User: The binder covers a surface made mostly of loops, where aromatic side chains lie among charged ones, on a phosphoribosyltransferase domain-containing protein from a Dehalococcoidia bacterium.

Target: MVATLLLTQEEIQRGVRVLAKQIAQEFPEGPIPIVCVDTAACCFSGDLLSLLESEYGRHCSITHINPKAKEPFPGKLLDGFNLVVDTLFDTGRTFKLLEAIPGLRVTLCIKDEIDRHYWRFPDWWAYLVPNVYIHGYGLDDSDGLSRDLEDILTNEPLAAGSRALSRLEAKVPI

Starting minibinder: MSEEKKAIAELSKIVQELIDIVFRIIKSIDRVLMKIKDNDKYKKLVEDLFKAHREAVDTYIKLIKIESSLQDLLAQ

Computed backbone of the complex, before any changes:
Amino acid sequence: MVATLLLTQEEIQRGVRVLAKQIAQEFPEGPIPIVCVDTAACCFSGDLLSLLESEYGRHCSITHINPKAKEPFPGKLLDGFNLVVDTLFDTGRTFKLLEAIPGLRVTLCIKDEIDRHYWRFPDWWAYLVPNVYIHGYGLDDSDGLSRDLEDILTNEPLAAGSRALSRLEAKVPI
Amino acid sequence: MSEEKKAIAELSKIVQELIDIVFRIIKSIDRVLMKIKDNDKYKKLVEDLFKAHREAVDTYIKLIKIESSLQDLLAQ
């Protein structure tokens, strides 16, 4: 099995730091109730919480949620204004399942070249990734063993020149 | 800086401005749809906004790819 590196740990953390700054500036004043989507977003949610509290003085909490569970959402989520955190936005089905949860949405990654089945776009995001299955940084591979990896990778072949693209982090000097 | 790189830099600046504007359009449409998508009074507008949203997202992603290519050229 050959894994191709899409985002290094350094790149992931750079994106997370950019997102934390944006959220600290733009999310409404007061506490930030983070809704962590499944186990896949645990790494991302934890890193965001750490930065928001330590660098920006924002008080955060985390509630974990399984979007596929048949149980009703906890009332505190429905009554609050939340930051819904997922690592990857692809077709939008996860956000559709969580539509009733009020608040704003952030993802680390969005997939390129994919048909979306949901009208809403993330309020913040950092990287555009190829339309391949990705794993690492809390995302499972096909056998569920790569969740602890610090990088984001794919086992699928990539077209020549295909890579993750950063959302506008650098400006050309004039 | 070569004349070619100067032209690329000028285009990149305009593309960055467009990316910002198109993203604001996407988010404005999201906010409106959040309020009205289930209200039959606005059914025609909702249909038009869904279409505009899809086209805006497609355009946004294309602009990001163009900007990435321009940045690669400027880094050479």

How do they meet?

Expert: All structures and binding outcomes here are computed, not measured. Two binder helices cover the target's Trp119, Phe121 and Trp125, with salt bridges around them. Residues numbered above 76 are the target's, and the rest are the binder's unless marked. Each variant is made from, and compared with, the best design so far, called the parent.

User: What happens with glutamate in place of Lys27 and tyrosine in place of Asp72?

Expert: Predicted affinity is lower. Lys27, on the first helix, pairs with Asp123, and Asp72, on the second, with Arg163. Both salt bridges disappear and the binder sits differently, with Glu27 meeting the target's Lys76 and Tyr72 finding no stable partner.

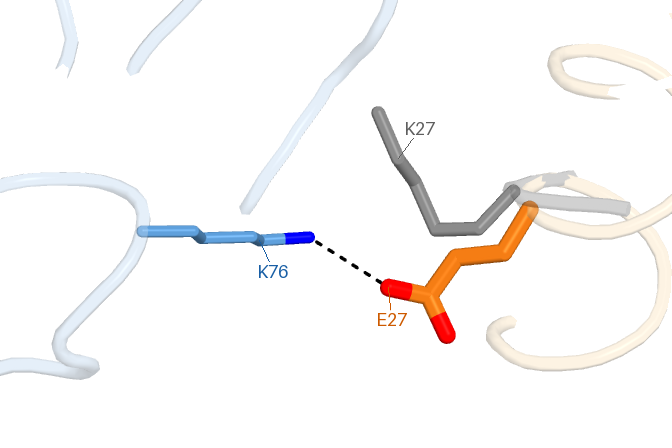
Glutamate in place of Lys27 near target Lys76, with the old binder overlaid on the new pose (old side chain gray, new orange, target residues blue). Here and below, any dashes link polar atoms that lie close in one sampled model; the text follows the consensus of the predictions, so the two can differ.

User: And asparagine in place of Val57, with valine in place of Leu74?

Expert: This variant greatly underperforms in silico. Asn57, on the second helix, still meets Phe121, but Phe23 and Ile26 lose that ring. A polar amide probably suits the aromatic surface poorly. Position 74 has no lasting target contact either way.

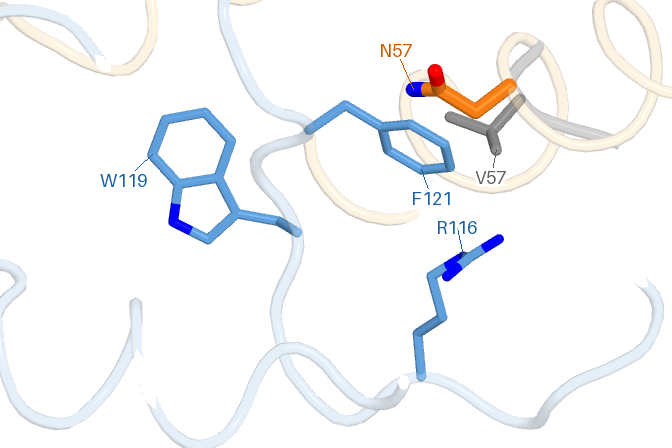
Asparagine in place of Val57, with target Arg116, Trp119 and Phe121.

User: What about methionine in place of both His53 and Val57?

Expert: Predicted affinity is much lower. Met53 still lies against Trp119 but cannot make histidine's hydrogen bond to its backbone. Met57 reaches Arg116 as well as Phe121, while Ile26 loses Phe121. The missing bond, the added bulk or both may be responsible.

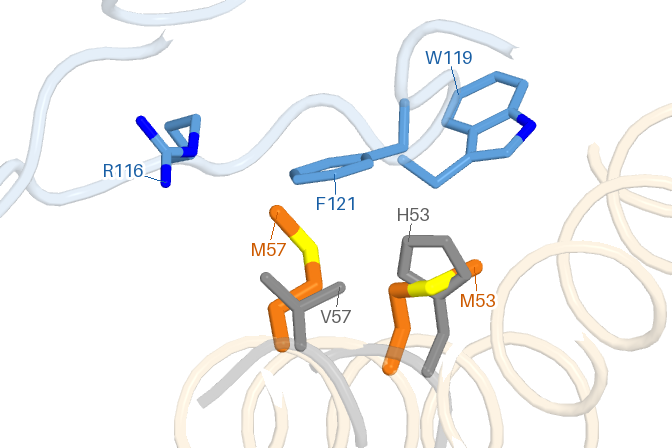
Methionine in place of His53 and Val57, with target Arg116, Trp119 and Phe121.

User: Phenylalanine in place of Ile26 and arginine in place of Glu67?

Expert: The pair underperforms in silico. Arg67 trades glutamate's contact with Leu168 for one with Glu169 and hydrogen bonds to the backbone of Ser166 and Arg167. Phe26 stays against Phe121, but Phe23 and Asp30 lose their contacts there, which may outweigh the new bonds.

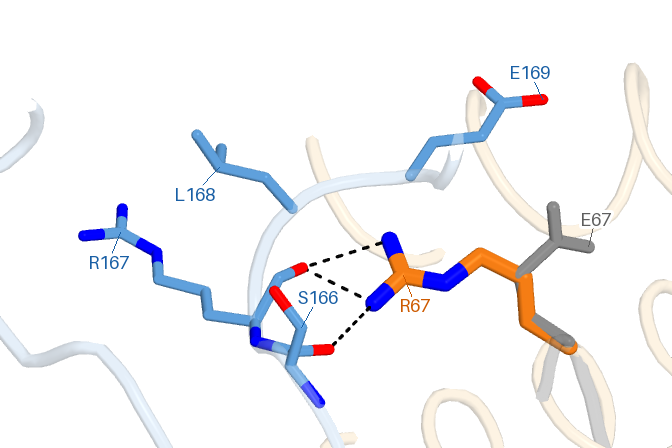
Arginine in place of Glu67, with target Ser166, Arg167, Leu168 and Glu169.

User: How about tyrosine in place of Phe23 and histidine in place of Lys37?

Expert: Predicted affinity is far lower. Tyr23 gives up Arg167 while adding hydrogen bonds to the backbone of Pro122 and Asp123. In the binder's loop, Lys37 pairs with Glu99 and rests on Trp119, whereas the shorter, mostly neutral histidine only grazes them. Either edit could carry the cost.

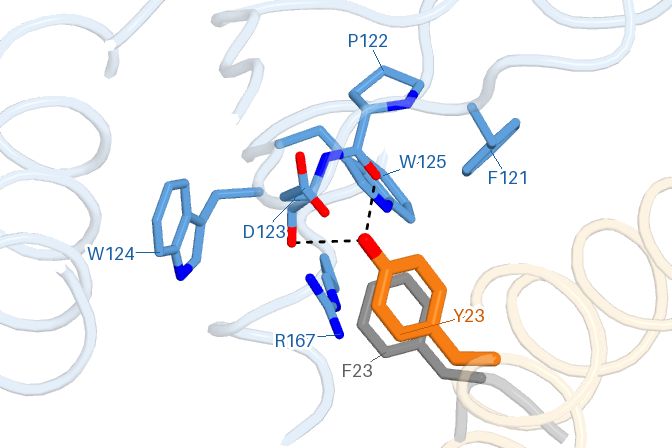
Tyrosine in place of Phe23, with target Phe121, Pro122, Asp123 and Arg167.

User: Serine in place of Lys27, with lysine in place of His53?

Expert: In silico, this underperforms by a wide margin. Lys53 keeps the hydrogen bond to Trp119's backbone and touches Tyr118 and Arg120, but Asp30 and Met34 come away from Trp119. Serine seems too short to replace Lys27's links to Asp123 and the backbone of Phe121.

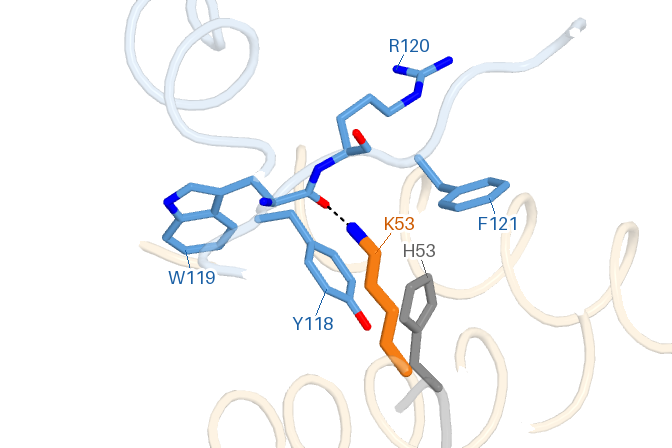
Lysine in place of His53, with target Tyr118, Trp119, Arg120 and Phe121.

User: Arginine in place of Gln16 and phenylalanine in place of Lys27?

Expert: Predicted affinity is much lower. In the parent, Gln16 touches Leu168 and Lys27 makes a salt bridge that phenylalanine cannot form. The variant's placement is too uncertain for its contacts to explain the result.

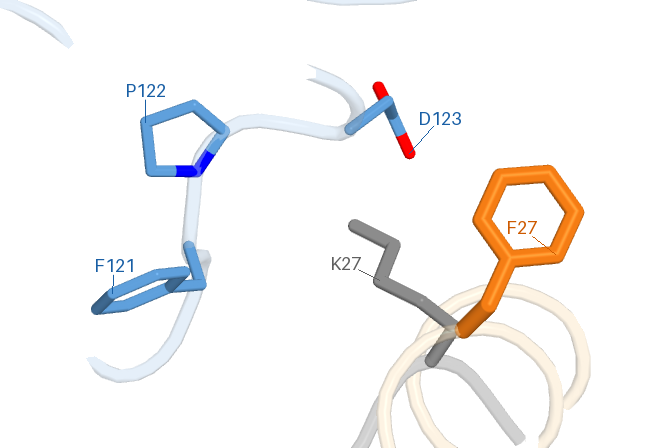
Phenylalanine in place of Lys27, with target Phe121, Pro122 and Asp123.

User: What if arginine in place of Gln16 comes with leucine in place of Phe23?

Expert: That underperforms in silico. Phe23 lies against Phe121, Asp123 and Arg167, while leucine only brushes Arg167, perhaps too small to fill the ring's space. Arg16 leaves Leu168 and scarcely reaches Ala170, and Lys27 picks up a salt bridge to the target's Glu26.

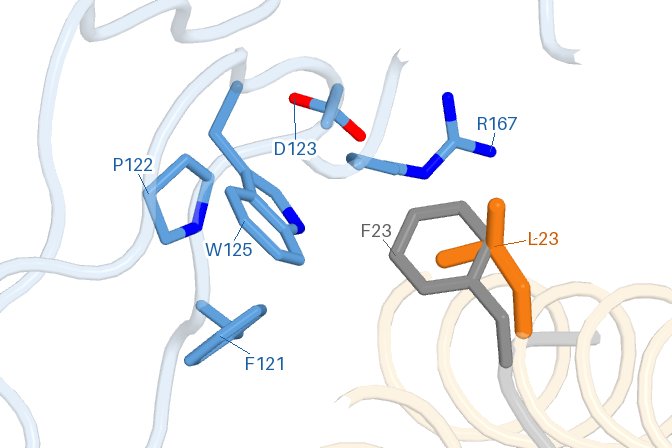
Leucine in place of Phe23, with target Phe121, Asp123 and Arg167.

User: Isoleucine in place of Leu33 and tryptophan in place of Tyr60?

Expert: The result is far lower predicted affinity. Ile33 keeps the contact with Trp119. Trp60 still covers Phe121 and Trp125 but lacks tyrosine's hydrogen bonds to Trp125 and Arg167. Its larger ring may also displace Phe23 and Ile26, which both lose Phe121.

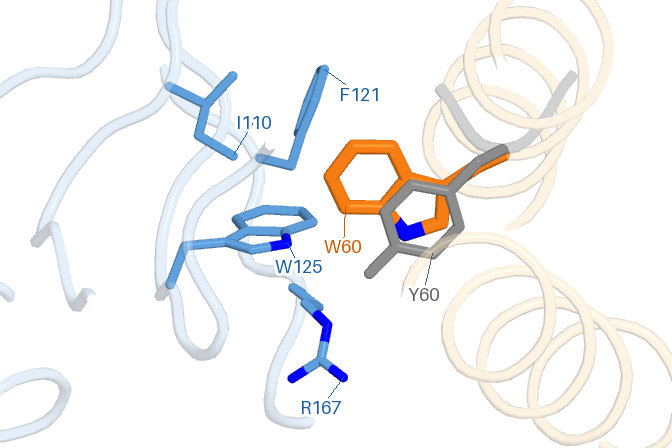
Tryptophan in place of Tyr60, with target Phe121, Trp125 and Arg167.

User: And lysine in place of Ala9, with glutamate in place of Lys27?

Expert: It underperforms heavily in silico. Position 9 has no stable partner before or after. Glu27 loses lysine's salt bridge and backbone hydrogen bond, and hardly meets Asp123, whose charge it now shares. That reversal is the likelier cause, and Tyr60 also loses its hydrogen bond to Trp125.

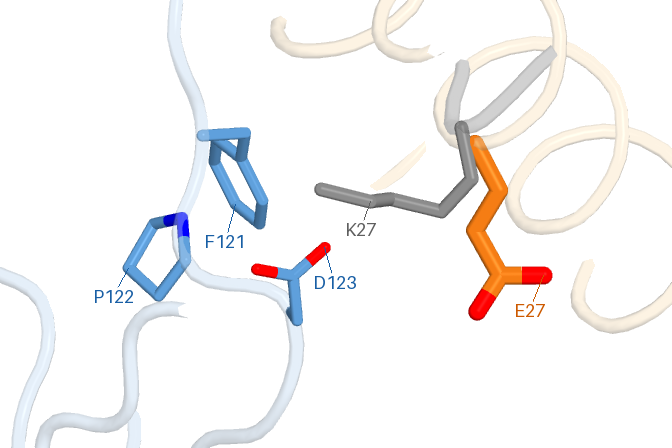
Glutamate in place of Lys27, with target Phe121, Pro122 and Asp123.

User: Valine in place of Ile26 and glutamate in place of Lys37?

Expert: Predicted affinity is about the same, so the parent stays. Val26 still touches Phe121. Glu37 turns the salt bridge with Glu99 into a meeting of like charges, but remains against Trp119 and adds a hydrogen bond to it, which may compensate.

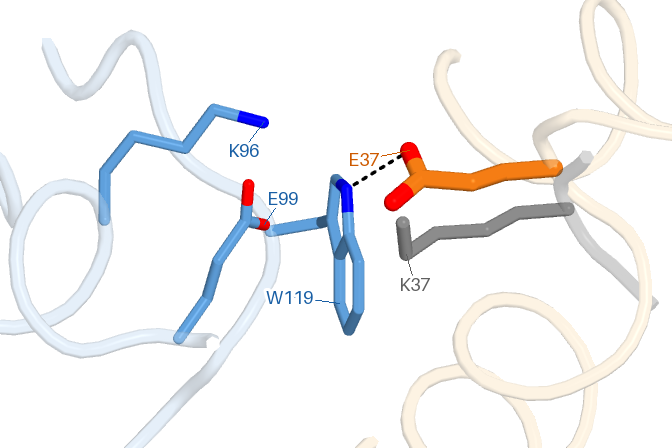
Glutamate in place of Lys37, with target Lys96, Glu99 and Trp119.

User: What about methionine in place of Ala9 and tyrosine in place of Asp30?

Expert: This variant has lower predicted affinity. Met9 does not engage the target. Tyr30, on the first helix, meets Trp119 and Arg120 as aspartate does, but positions 30 and 27 both lose their hydrogen bonds to Phe121's backbone, a plausible source of the drop.

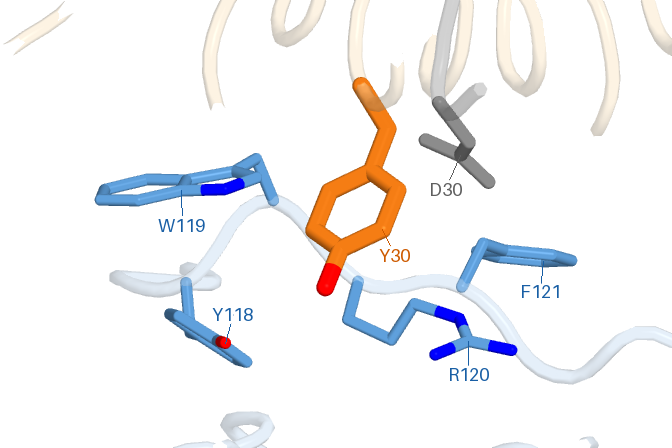
Tyrosine in place of Asp30, with target Trp119, Arg120 and Phe121.

User: Valine in place of Gln16 and glutamine in place of Ile61?

Expert: Together they greatly underperform in silico. Val16 loses Leu168. Gln61 stays on Leu128 and adds a hydrogen bond to Arg116, while Asp30 loses its bond to Phe121's backbone. The new bond may not repay placing a polar group beside a hydrophobic patch.

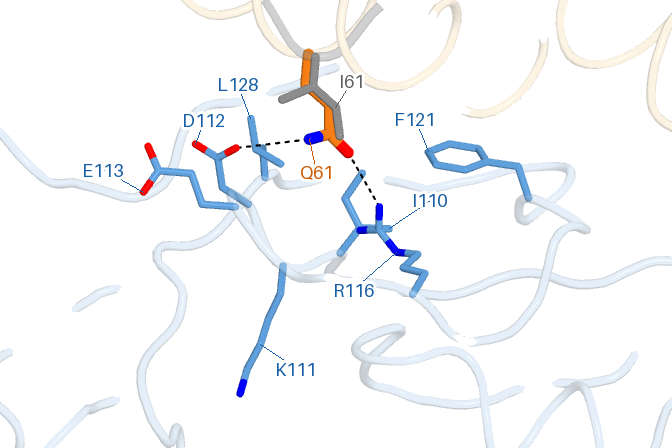
Glutamine in place of Ile61, with target Arg116, Phe121 and Leu128.

User: Glycine in place of Ala9 and alanine in place of Asp72?

Expert: Predicted affinity is essentially unchanged, and neither edit is kept. Position 9 still has no partner. Arg163 loses both its salt bridge to Asp72 and its hydrogen bond to Ser68, while Gln16 gains Lys171. The links to Arg163 therefore look dispensable.

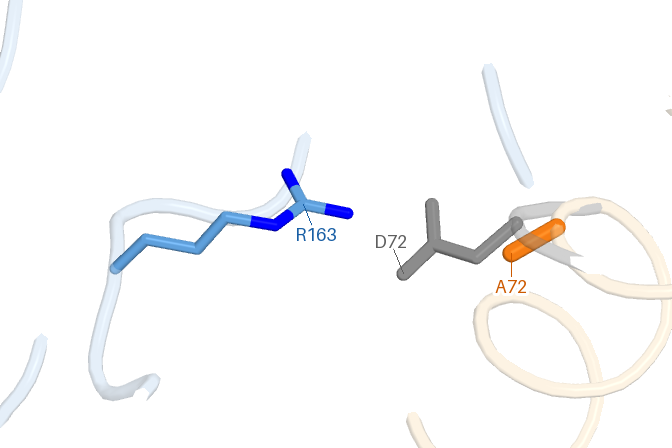
Alanine in place of Asp72, with target Arg163.

User: How about phenylalanine in place of Arg54 and glutamate in place of Lys65?

Expert: Predicted affinity is much lower. Arg54 only skims Asp115, whereas Phe54 lies against Arg116, Tyr118 and Trp119. Further along the second helix, Glu65 keeps Leu128 but forfeits the salt bridges to Asp112 and Glu113. Putting a negative charge beside Asp112 probably outweighs the added packing.

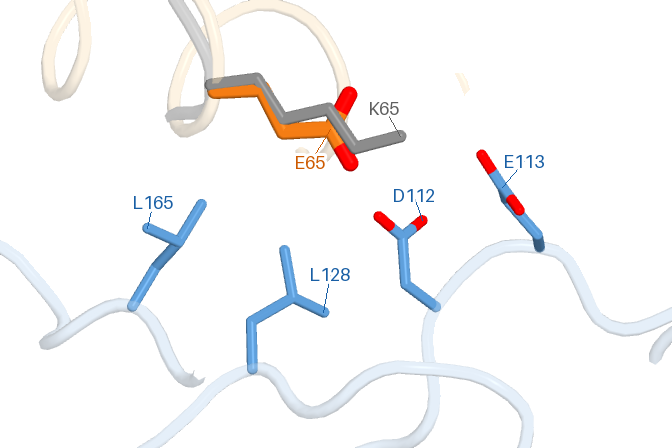
Glutamate in place of Lys65, with target Asp112, Glu113, Leu128 and Leu165.

User: Leucine in place of both Lys27 and Phe50?

Expert: The variant underperforms in silico. Leu27 cannot make lysine's polar bonds and only grazes Phe121, Pro122 and Asp123. Leu50, on the second helix, hardly reaches Trp119, where phenylalanine rests. Both losses may contribute.

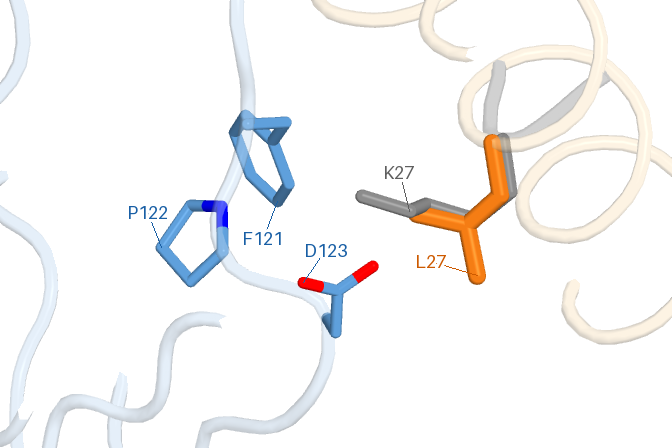
Leucine in place of Lys27, with target Phe121, Pro122 and Asp123.

User: Lysine in place of Arg24 and glutamate in place of Asp30?

Expert: Predicted affinity is higher, and this becomes the parent. Position 24 has no lasting target contact in either form. The longer Glu30 keeps aspartate's contacts with Trp119, Arg120 and Phe121's backbone, but approaches the like-charged Asp123, while Phe23 and Ile26 lose Phe121. The contacts do not explain the gain.

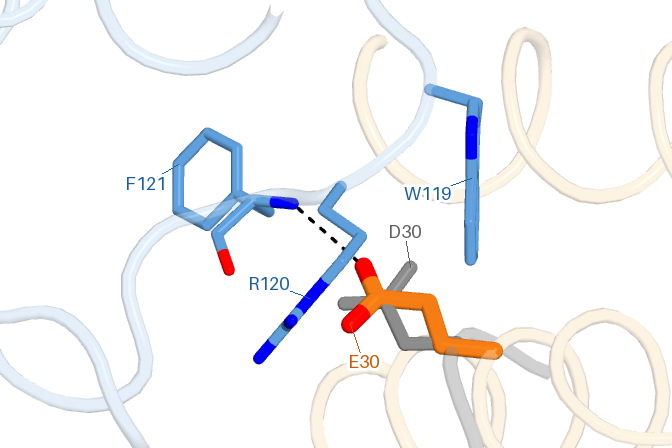
Glutamate in place of Asp30, with target Trp119, Arg120 and Phe121.

User: And lysine in place of both Tyr42 and Phe50?

Expert: This outperforms the new parent in silico, so both edits are kept. Position 42, in the loop, has no stable target partner before or after. Lys50 rests on Trp119 as phenylalanine does, and its long, positively charged side chain may suit that electron-rich ring. Phe23 regains Phe121, Lys37 pairs with Glu99 and His53 adds Arg120. Neither edit can be credited alone.

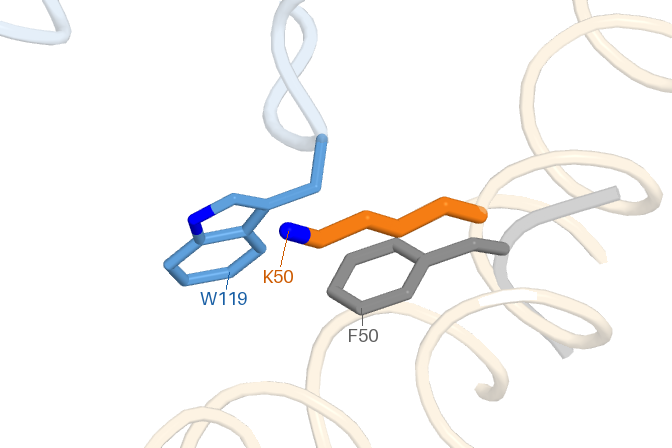
Lysine in place of Phe50, with target Trp119.

User: Which design is best overall?

Expert: The one carrying Lys24, Glu30, Lys42 and Lys50. Its predicted affinity is far higher than the starting design's, and its interface is modelled with confidence.

Final design: MSEEKKAIAELSKIVQELIDIVFKIIKSIERVLMKIKDNDKKKKLVEDLKKAHREAVDTYIKLIKIESSLQDLLAQ

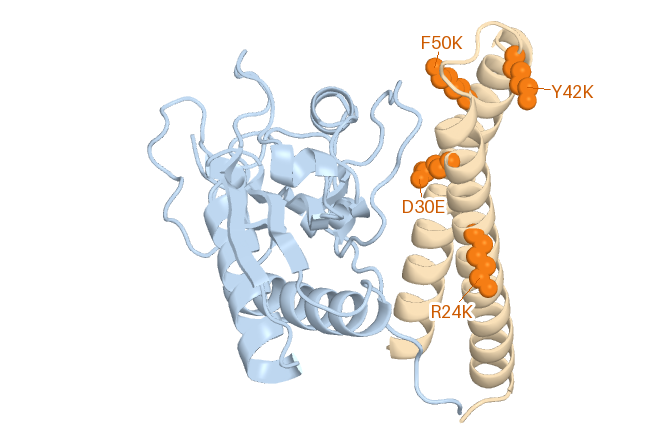
The final complex, with the target pale blue, the binder pale orange and the side chains that differ from the start as orange spheres.

User: What does this target want from a binder?

Expert: The predictions favor covering its aromatic residues: Leu33, Met34, Lys37, Lys50 and His53 around Trp119, and Phe23, Val57, Tyr60 and Ile64 over Phe121 and Trp125. They also favor specific polar partners: lysine at 27 for Asp123 and Phe121's backbone, glutamate at 30 for the same backbone, histidine at 53 for Trp119's backbone, tyrosine's hydroxyl at 60, and lysine at 65 for Asp112 and Glu113. The salt bridges from positions 37 and 72 appear more negotiable.

Because the edits come in pairs, lessons about single positions are inferences. With that caution, the predictions argue against replacing Lys27, reversing the charge at 65, putting polar amides at 57 or 61, or adding large bulk at 30, 57 or 60.